The surface that this nanobody covers on CyaY, an iron-sulfur cluster assembly protein from Myxococcia, consists mostly of strands and the loops between them. An exposed tryptophan lies among small side chains there, with histidines and basic residues around it.

The target sequence is: MAASKYRERARQTMTAIVSAFDDVDADDVDVEEAGDVIHLRFRGGSRCVINTQSPVEQIWLAGEGRGWHFSYDETHGKWVSDKDSDEELFAVIARITKNAVSIDLTF

The starting nanobody is: QVQLQESGGGLVQAGGSLRLSCVASGRTFRIDEMVWFRQAPGKERKFVAAIEDGGTRYAESVKGRFTISRDNAKNTVHLQMNSLKPEDTAVYYCHSLIFELAEQYWGKGTQVTVSS

The two are predicted to dock like this:
């Protein structure tokens, strides 16, 4: 049953990420969603990719020359990095976006 | 452009060995993370093994039998599969995340068939 819970939770999370850019000008951030992958392309040329990784029940992210693997923390209700539990998925996306185009995202 | 190509699959008797390779081609990049997944007919894709600078990881079902390694000079990752079992029968896919490109890549897969 964990796989079914993971799939629904990951779907909701990926939707929330795309929706966070609804009011953002496409000239600042071009958002492309294809299947289980979101590509962010920022003005200035930098990029971020976010994808689901169902076999390990994670969400993976690459950006700023780094990579993250996020697992869902049931106790705190958030996706946390498997290397640093202080790094949370939405906060990392918000930071990358702020660094790239000076936009404050809210989720 | 980066492409991943798996090789080394085939038909083998239970208890035998195979060595898979995944070669990255295109522009020369550091491979930051390489992962092997497998998918048996009618089943979901499953994690097998991964390698990155922080070390290696293995699915519990393959620990002690499979070894992942990499040769950075050749942009190649290997999966040595020993003591093969019929349940290891699957298409094996390599997957790479290249941090510099903020991009992920999948190979087309190589078939491994383990007969009883």
């Amino acid at each position: 049953m964990a796989a079914s819970k993971y799939r629904e939770r990951a779907r909701q999370t990926m939707t929330a990420i795309v929706s966070a850019f609804d009011d953002v000008d496409a000239d600042d951030v071009d958002v492309e969603e294809a299947g289980d992958v979101i590509h962010l392309r920022f003005r200035g040329g930098s990029r971020c990719v976010i994808n689901t990784q169902s076999p390990v029940e994670q969400i993976w992210l690459a950006g700023e020359g780094r990579g993250w693997h996020f697992s869902y923390d049931e106790t705190h209700g958030k996706w946390v990095s498997d290397k640093d539990s202080d790094e949370e998925l939405f906060a990392v996306i918000a930071r990358i976006t702020k660094n790239a185009v000076s936009i404050d995202l809210t989720f | 452009q980066v492409q991943l190509q798996e090789s080394g699959g085939g038909l083998v008797q239970a208890g035998g060995s195979l060595r898979l390779s995944c070669v990255a081609s295109g522009r020369t990049f550091r491979i930051d993370e390489m992962v092997w997944f497998r998918q048996a007919p009618g089943k979901e894709r499953k994690f097998v093994a991964a390698i990155e600078d922080g070390g290696t990881r293995y699915a519990e079902s393959v620990k002690g039998r499979f070894t992942i390694s990499r040769d950075n000079a050749k942009n190649t990752v290997h999966l040595q599969m020993n003591s093969l079992k019929p349940e290891d029968t699957a298409v094996y896919y390599c997957h790479s995340l290249i941090f510099e490109l903020a991009e992920q890549y999948w190979g087309k897969g190589t078939q491994v068939t383990v007969s009883s």

Residues are numbered sequentially along each chain, not by an antibody scheme. Every structure and outcome described here is a computational prediction, untested by experiment.

At the outset, the binder's Glu33, Val35, His95 and Leu97 gather around the target's Trp60. Framework residues Phe37 and Phe47 cover the target's Pro55 and Val56, while Glu44 and Glu52 pair with its Arg7 and Lys83. The starting design serves as the current lead until a variant outranks it.

Trial 1 combines R57H/F99K/L101A. The binder's Arg57, in CDR2, grazes the target's Trp60 and His69. In CDR3, Phe99 lies against the target's Gly65, Arg66 and Gly67, and Leu101 makes a backbone hydrogen bond to its Arg47. Predicted affinity after these mutations is greatly reduced, and the variant cannot be placed reliably. Losing a ring and bringing a lysine near Arg66 could both hurt, but no single mutation can be blamed.

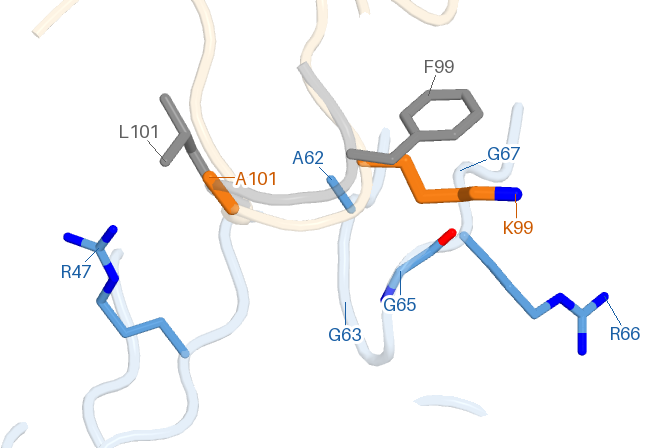
F99K and L101A, laid onto the earlier pose near the target's Arg47 and Gly65 to Gly67, with old side chains gray, new ones orange and target residues blue. Each close-up shows one of several predicted models, with close polar atoms joined by dashes; the text follows the consensus of the predictions, so the two can differ.

Trial 2 makes F99W alone, enlarging the ring that rests on the target's Gly65 to Gly67. The predicted binding call is a gain. Tryptophan covers the same residues, although the binder's His95 loses contact with Trp60. Glycines leave their backbone exposed, and a broad, flat ring probably lies well on it. F99W is carried forward.

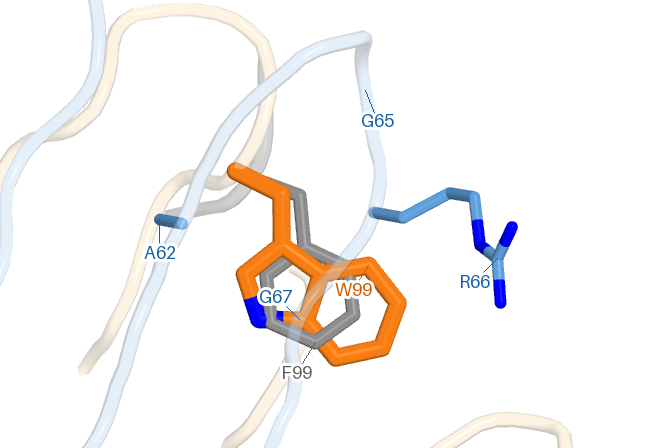
F99W beside the target's Gly65, Arg66 and Gly67.

Trial 3 introduces E33V in CDR1, where the binder's glutamate hydrogen-bonds to the target's His69. Engineered into the current lead, it is predicted to loosen binding greatly. No dependable pose emerges. Valine is short and cannot accept a hydrogen bond, which suggests that the link to His69 matters.

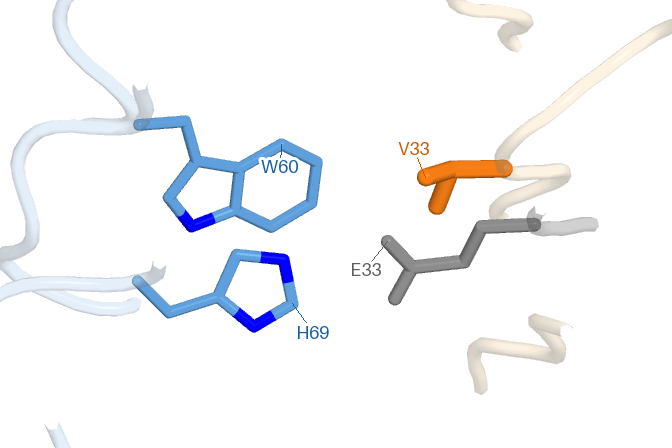
E33V near the target's Trp60 and His69.

Trial 4 tests R57M, replacing the binder arginine that brushes the target's Trp60 and His69. Modelled affinity falls sharply, and the binder's position becomes uncertain. Such light contacts hardly explain the loss. The missing positive charge may matter, perhaps because the target's Asp82 is nearby.

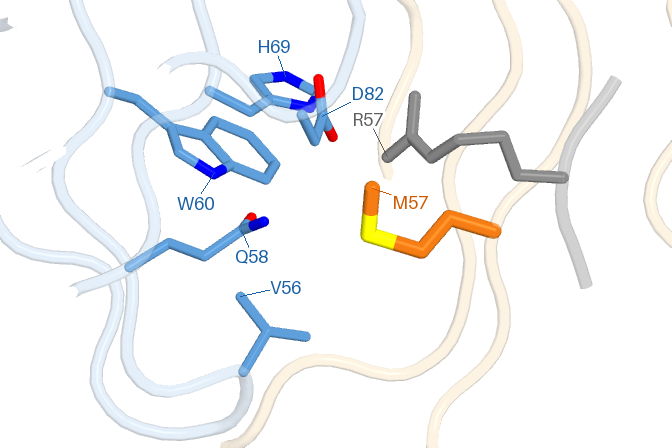
R57M with the target's Trp60, His69 and Asp82.

Trial 5 brings together G54D/R57K/E103D. In the current lead, Gly54 in CDR2 has no consistent partner, Arg57 grazes the target, and Glu103 in CDR3 forms a salt bridge with the target's Arg47. The computed call is a gain in binding. Asp54 just reaches the target's Lys83, Lys57 makes no lasting contact, and Asp103 hydrogen-bonds to the target's His39. The binder's His95, Leu97 and Gln104 gain packing against Trp60, Ala62 and Asn51 respectively, while Ala102 leaves Val49. Credit cannot be divided, though the tolerance of lysine fits a role for charge at position 57. All three mutations are kept.

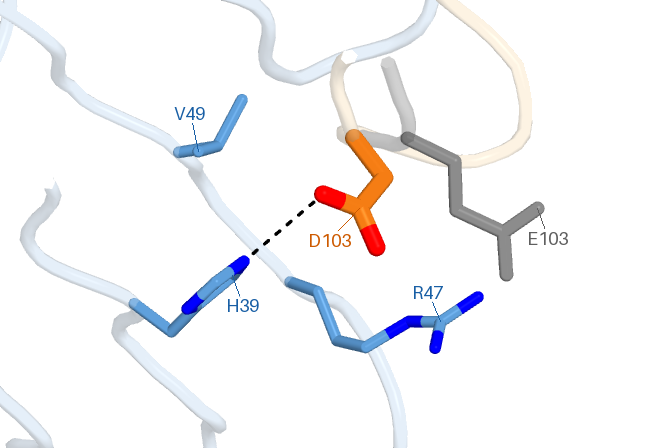
E103D with the target's His39, Arg47 and Val49.

Trial 6 applies E33V/L97Y/L101K. The binder's Glu33 bonds to the target's His69, Leu97 sits against Trp60 and Ala62, and Leu101 skims Arg47. Together the mutations are predicted to weaken binding severely, leaving no trustworthy pose. E33V was already damaging alone, so little can be learned about the other two.

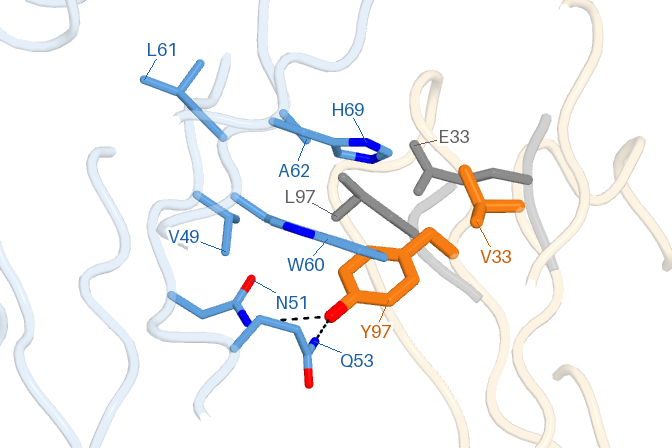
L97Y and E33V around the target's Trp60, Ala62 and His69.

Trial 7 makes A102F in CDR3, where the binder's alanine nestles against the target's Arg47 and Cys48. Expected affinity is much reduced, and the complex cannot be modelled with confidence. A site that fits a methyl group probably lacks room for a phenyl ring.

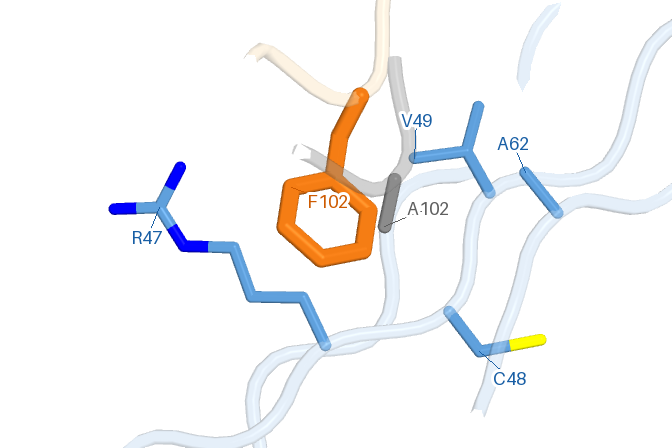
A102F at the target's Arg47, Cys48 and Val49.

Trial 8 examines L97F, at the binder leucine that contacts the target's Trp60 and Ala62. The predicted call is a large loss of binding. Phenylalanine keeps both neighbors and adds Val49 and Leu61, so a wider footprint does not ensure a better fit. The rigid ring may crowd a space that suits leucine.

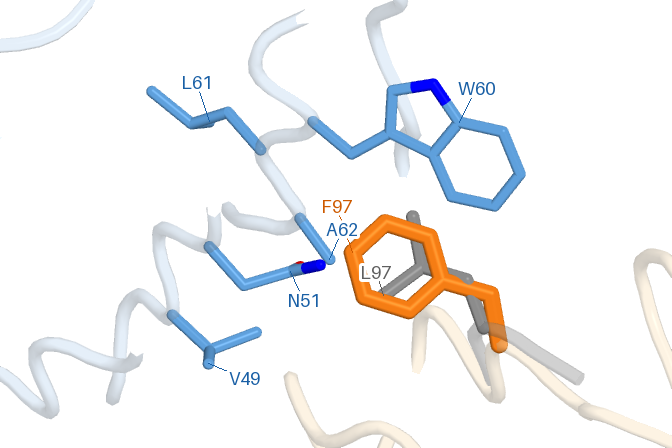
L97F among the target's Val49, Trp60, Leu61 and Ala62.

Trial 9 joins W99Y/E100S/Q104V in CDR3. The binder's Trp99 covers the target's Gly65 to Gly67, Glu100 has no regular contact, and Gln104 both touches and hydrogen-bonds to Asn51. The set roughly preserves modelled binding, and the current lead stays. Tyr99 covers the same stretch, Ser100 remains free, and Val104 touches Asn51 without the bond. The binder's His95 gains a hydrogen bond to Gln53, and Asp103 settles against His39. The mutations could each be neutral or could offset one another.

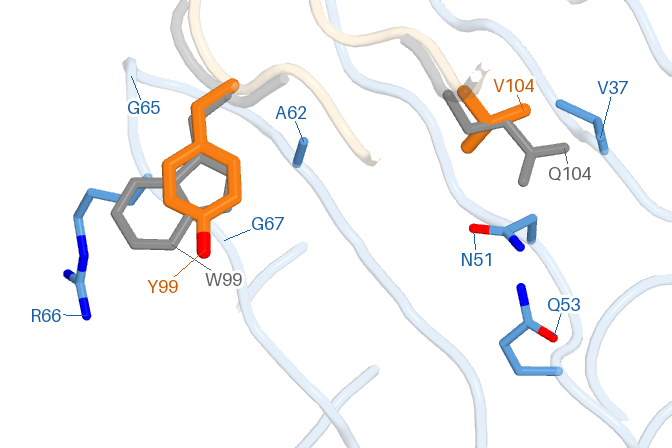
W99Y and Q104V with the target's Asn51 and Gly65 to Gly67.

Trial 10 tries E52L/L97M/A102L. The binder's Glu52, in CDR2, pairs with the target's Lys83, Leu97 meets Trp60 and Ala62, and Ala102 meets Arg47 and Cys48. Predicted affinity drops steeply, with no credible placement of the binder. The lost salt bridge, the altered shape at 97 and the bulk at 102 are all plausible causes.

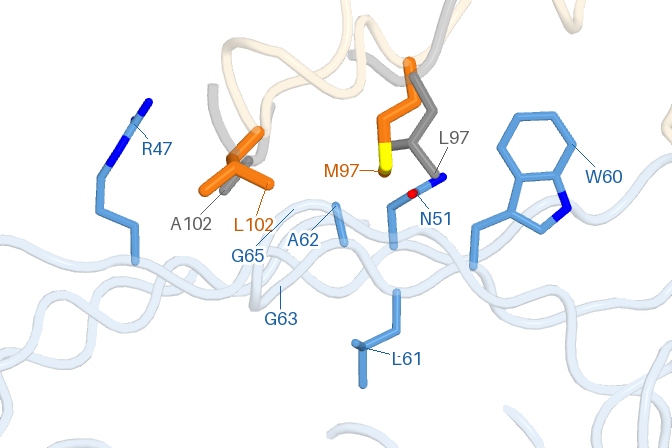
A102L and L97M near the target's Arg47, Trp60 and Ala62.

Trial 11 uses E33D to shorten the binder's hydrogen-bond partner for the target's His69. The computed binding call is a loss. Aspartate keeps the bond and presses against Trp60 and His69, but the pose shifts. The binder's Glu52 and Phe47 gain contacts, while Phe37 leaves Gln53, Arg45 leaves Pro55, and Glu44 loses its salt bridge to Arg7. The shorter acid apparently draws the binder toward His69 at the framework's expense.

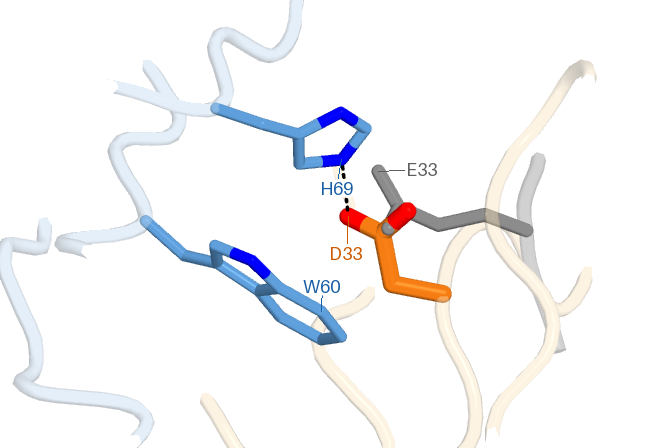
E33D beside the target's Trp60 and His69.

Trial 12 isolates W99Y, at the binder ring lying over the target's Gly65 to Gly67. Introduced into the current lead, it tightens predicted binding. Tyrosine touches the same residues, and the binder's Gln104 loses its hydrogen bond to Asn51, so the contacts do not explain the gain. A flat ring with a polar group, which tyrosine and tryptophan both offer, may suit this exposed backbone. Tyr99 is adopted.

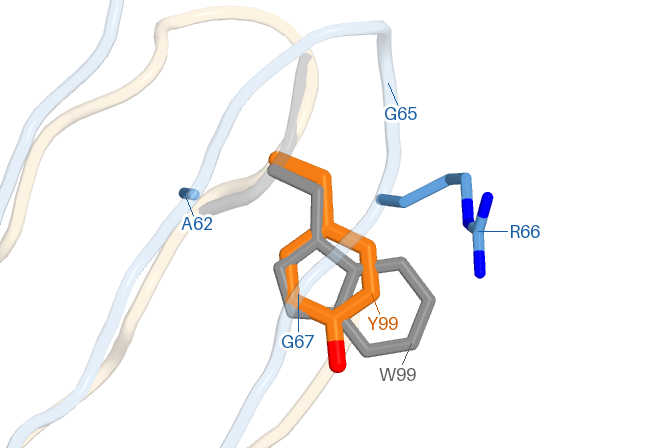
W99Y over the target's Gly65, Arg66 and Gly67.

Trial 13 takes Q104V alone, where the binder's glutamine now simply rests against the target's Asn51. Modelled affinity is reduced. Valine also touches Asn51, and the binder's His95 gains a bond to Gln53, so the contacts show no clear cause. A longer, polar side chain may be a better neighbor for asparagine. This loss could have masked the benefit of W99Y in trial 9, although E100S was also present there.

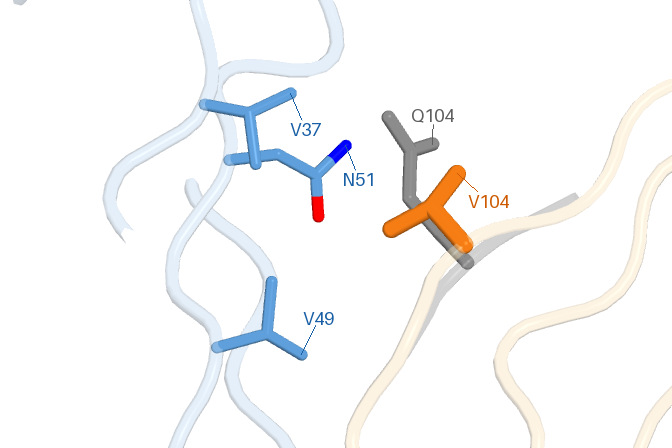
Q104V with the target's Val37, Val49 and Asn51.

Trial 14 returns to E33D, now alongside Tyr99, with the binder's Glu33 still bonded to the target's His69. The predicted call is a loss of binding. Aspartate again holds His69 and meets Trp60, and the same framework contacts with Gln53, Pro55 and Arg7 disappear. The binder's Glu52 also comes close to the like-charged Asp82 of the target. The repetition supports the idea that glutamate's length matters.

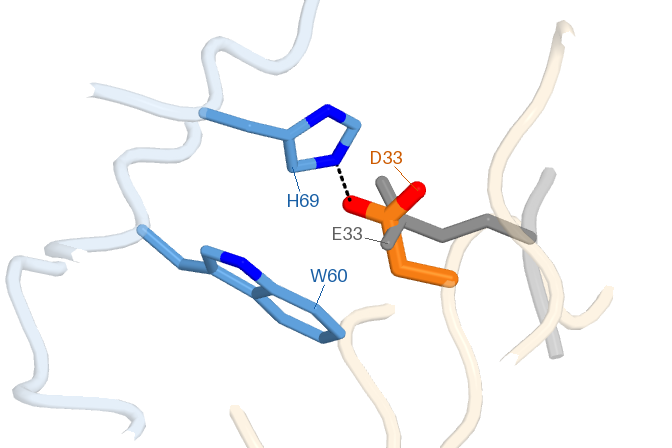
E33D in the Tyr99 design, near the target's Trp60 and His69.

Trial 15 makes E52T, replacing the binder glutamate that forms a salt bridge with the target's Lys83. The mutation is expected to loosen binding. Threonine finds no stable partner, although the binder's Glu33 gains packing against His69. A short, neutral side chain evidently cannot replace the charge pair.

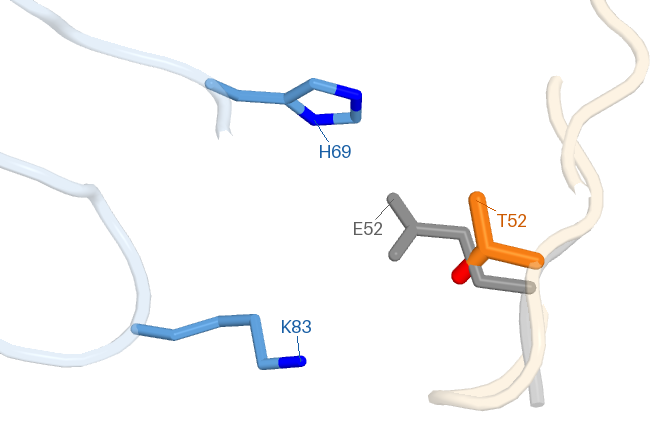
E52T with the target's His69 and Lys83.

Trial 16 tests E33M at the binder's hydrogen bond to the target's His69. Computed affinity is greatly reduced. Methionine lies against Trp60 and His69 without bonding; the binder's His95 gains a bond to Gln53, and Arg45 leaves Pro55. Since methionine has roughly glutamate's reach, the position seems to need the carboxylate as well as the length.

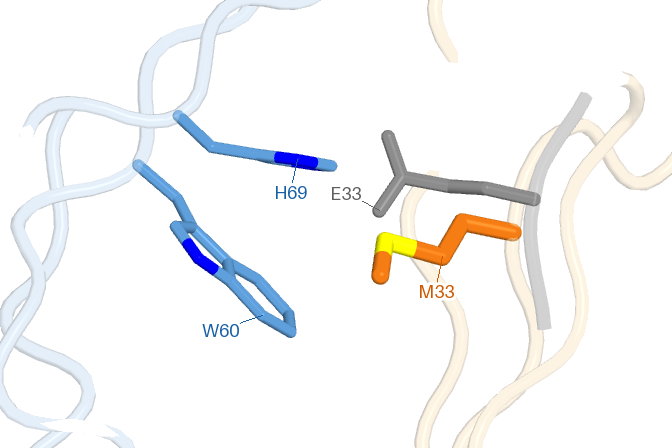
E33M against the target's Trp60 and His69.

Trial 17 introduces M34A in CDR1, at a binder residue with no persistent target contact. The predicted binding call is a large loss. Alanine makes no contact either, but the binder's Leu97 trades Ala62 for Trp60, and Ala102 loses Cys48. This methionine usually points into a nanobody's core, so removing it may unsettle the loops it supports.

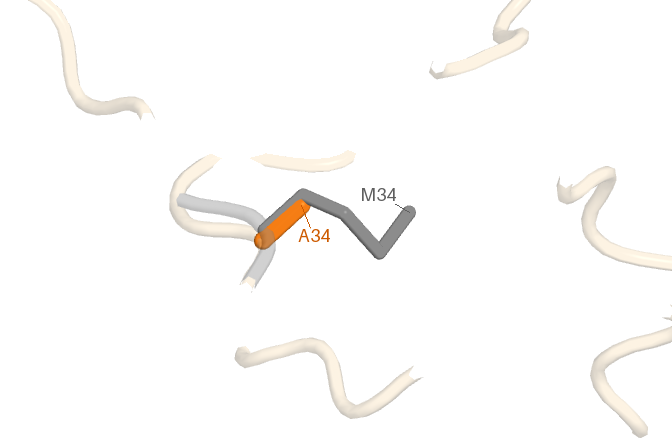
M34A, with no target residue close enough to be drawn.

The best design overall is that of trial 12, which differs from the start by G54D/R57K/F99Y/E103D. It is predicted to bind far better than the starting nanobody, with moderate confidence in the interface. In its model, the binder's Asp54 joins Glu52 in a salt bridge to the target's Lys83.

Its sequence is: QVQLQESGGGLVQAGGSLRLSCVASGRTFRIDEMVWFRQAPGKERKFVAAIEDDGTKYAESVKGRFTISRDNAKNTVHLQMNSLKPEDTAVYYCHSLIYELADQYWGKGTQVTVSS

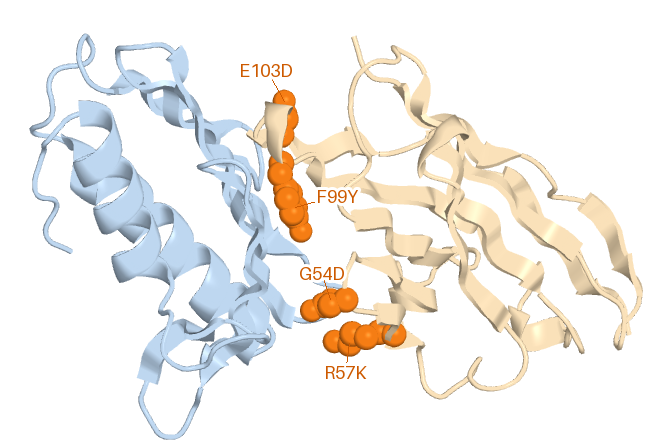
The final complex, with the target pale blue, the binder pale orange and side chains that differ from the start as orange spheres.

The predictions favor a binder with well-placed acids and closely fitted nonpolar residues. Position 33 needs glutamate for the target's His69, and position 52 does best with an acid for Lys83. A flat aromatic at 99, preferably tyrosine, suits Gly65 to Gly67. Leucine at 97 and alanine at 102 fit the strands, and glutamine at 104 is preferred to valine beside Asn51. Position 57 appears to need a positive charge, and Met34 is best retained. Asp54 and Asp103 are supported only as a set with Lys57. The binder's Val35 and His95 on Trp60, and its framework contacts with Arg7, Gln53, Pro55 and Val56, complete the modelled interface but were not mutated. The changes to avoid are added bulk at 97 or 102, a shorter or nonpolar residue at 33, and loss of charge at 52 or 57.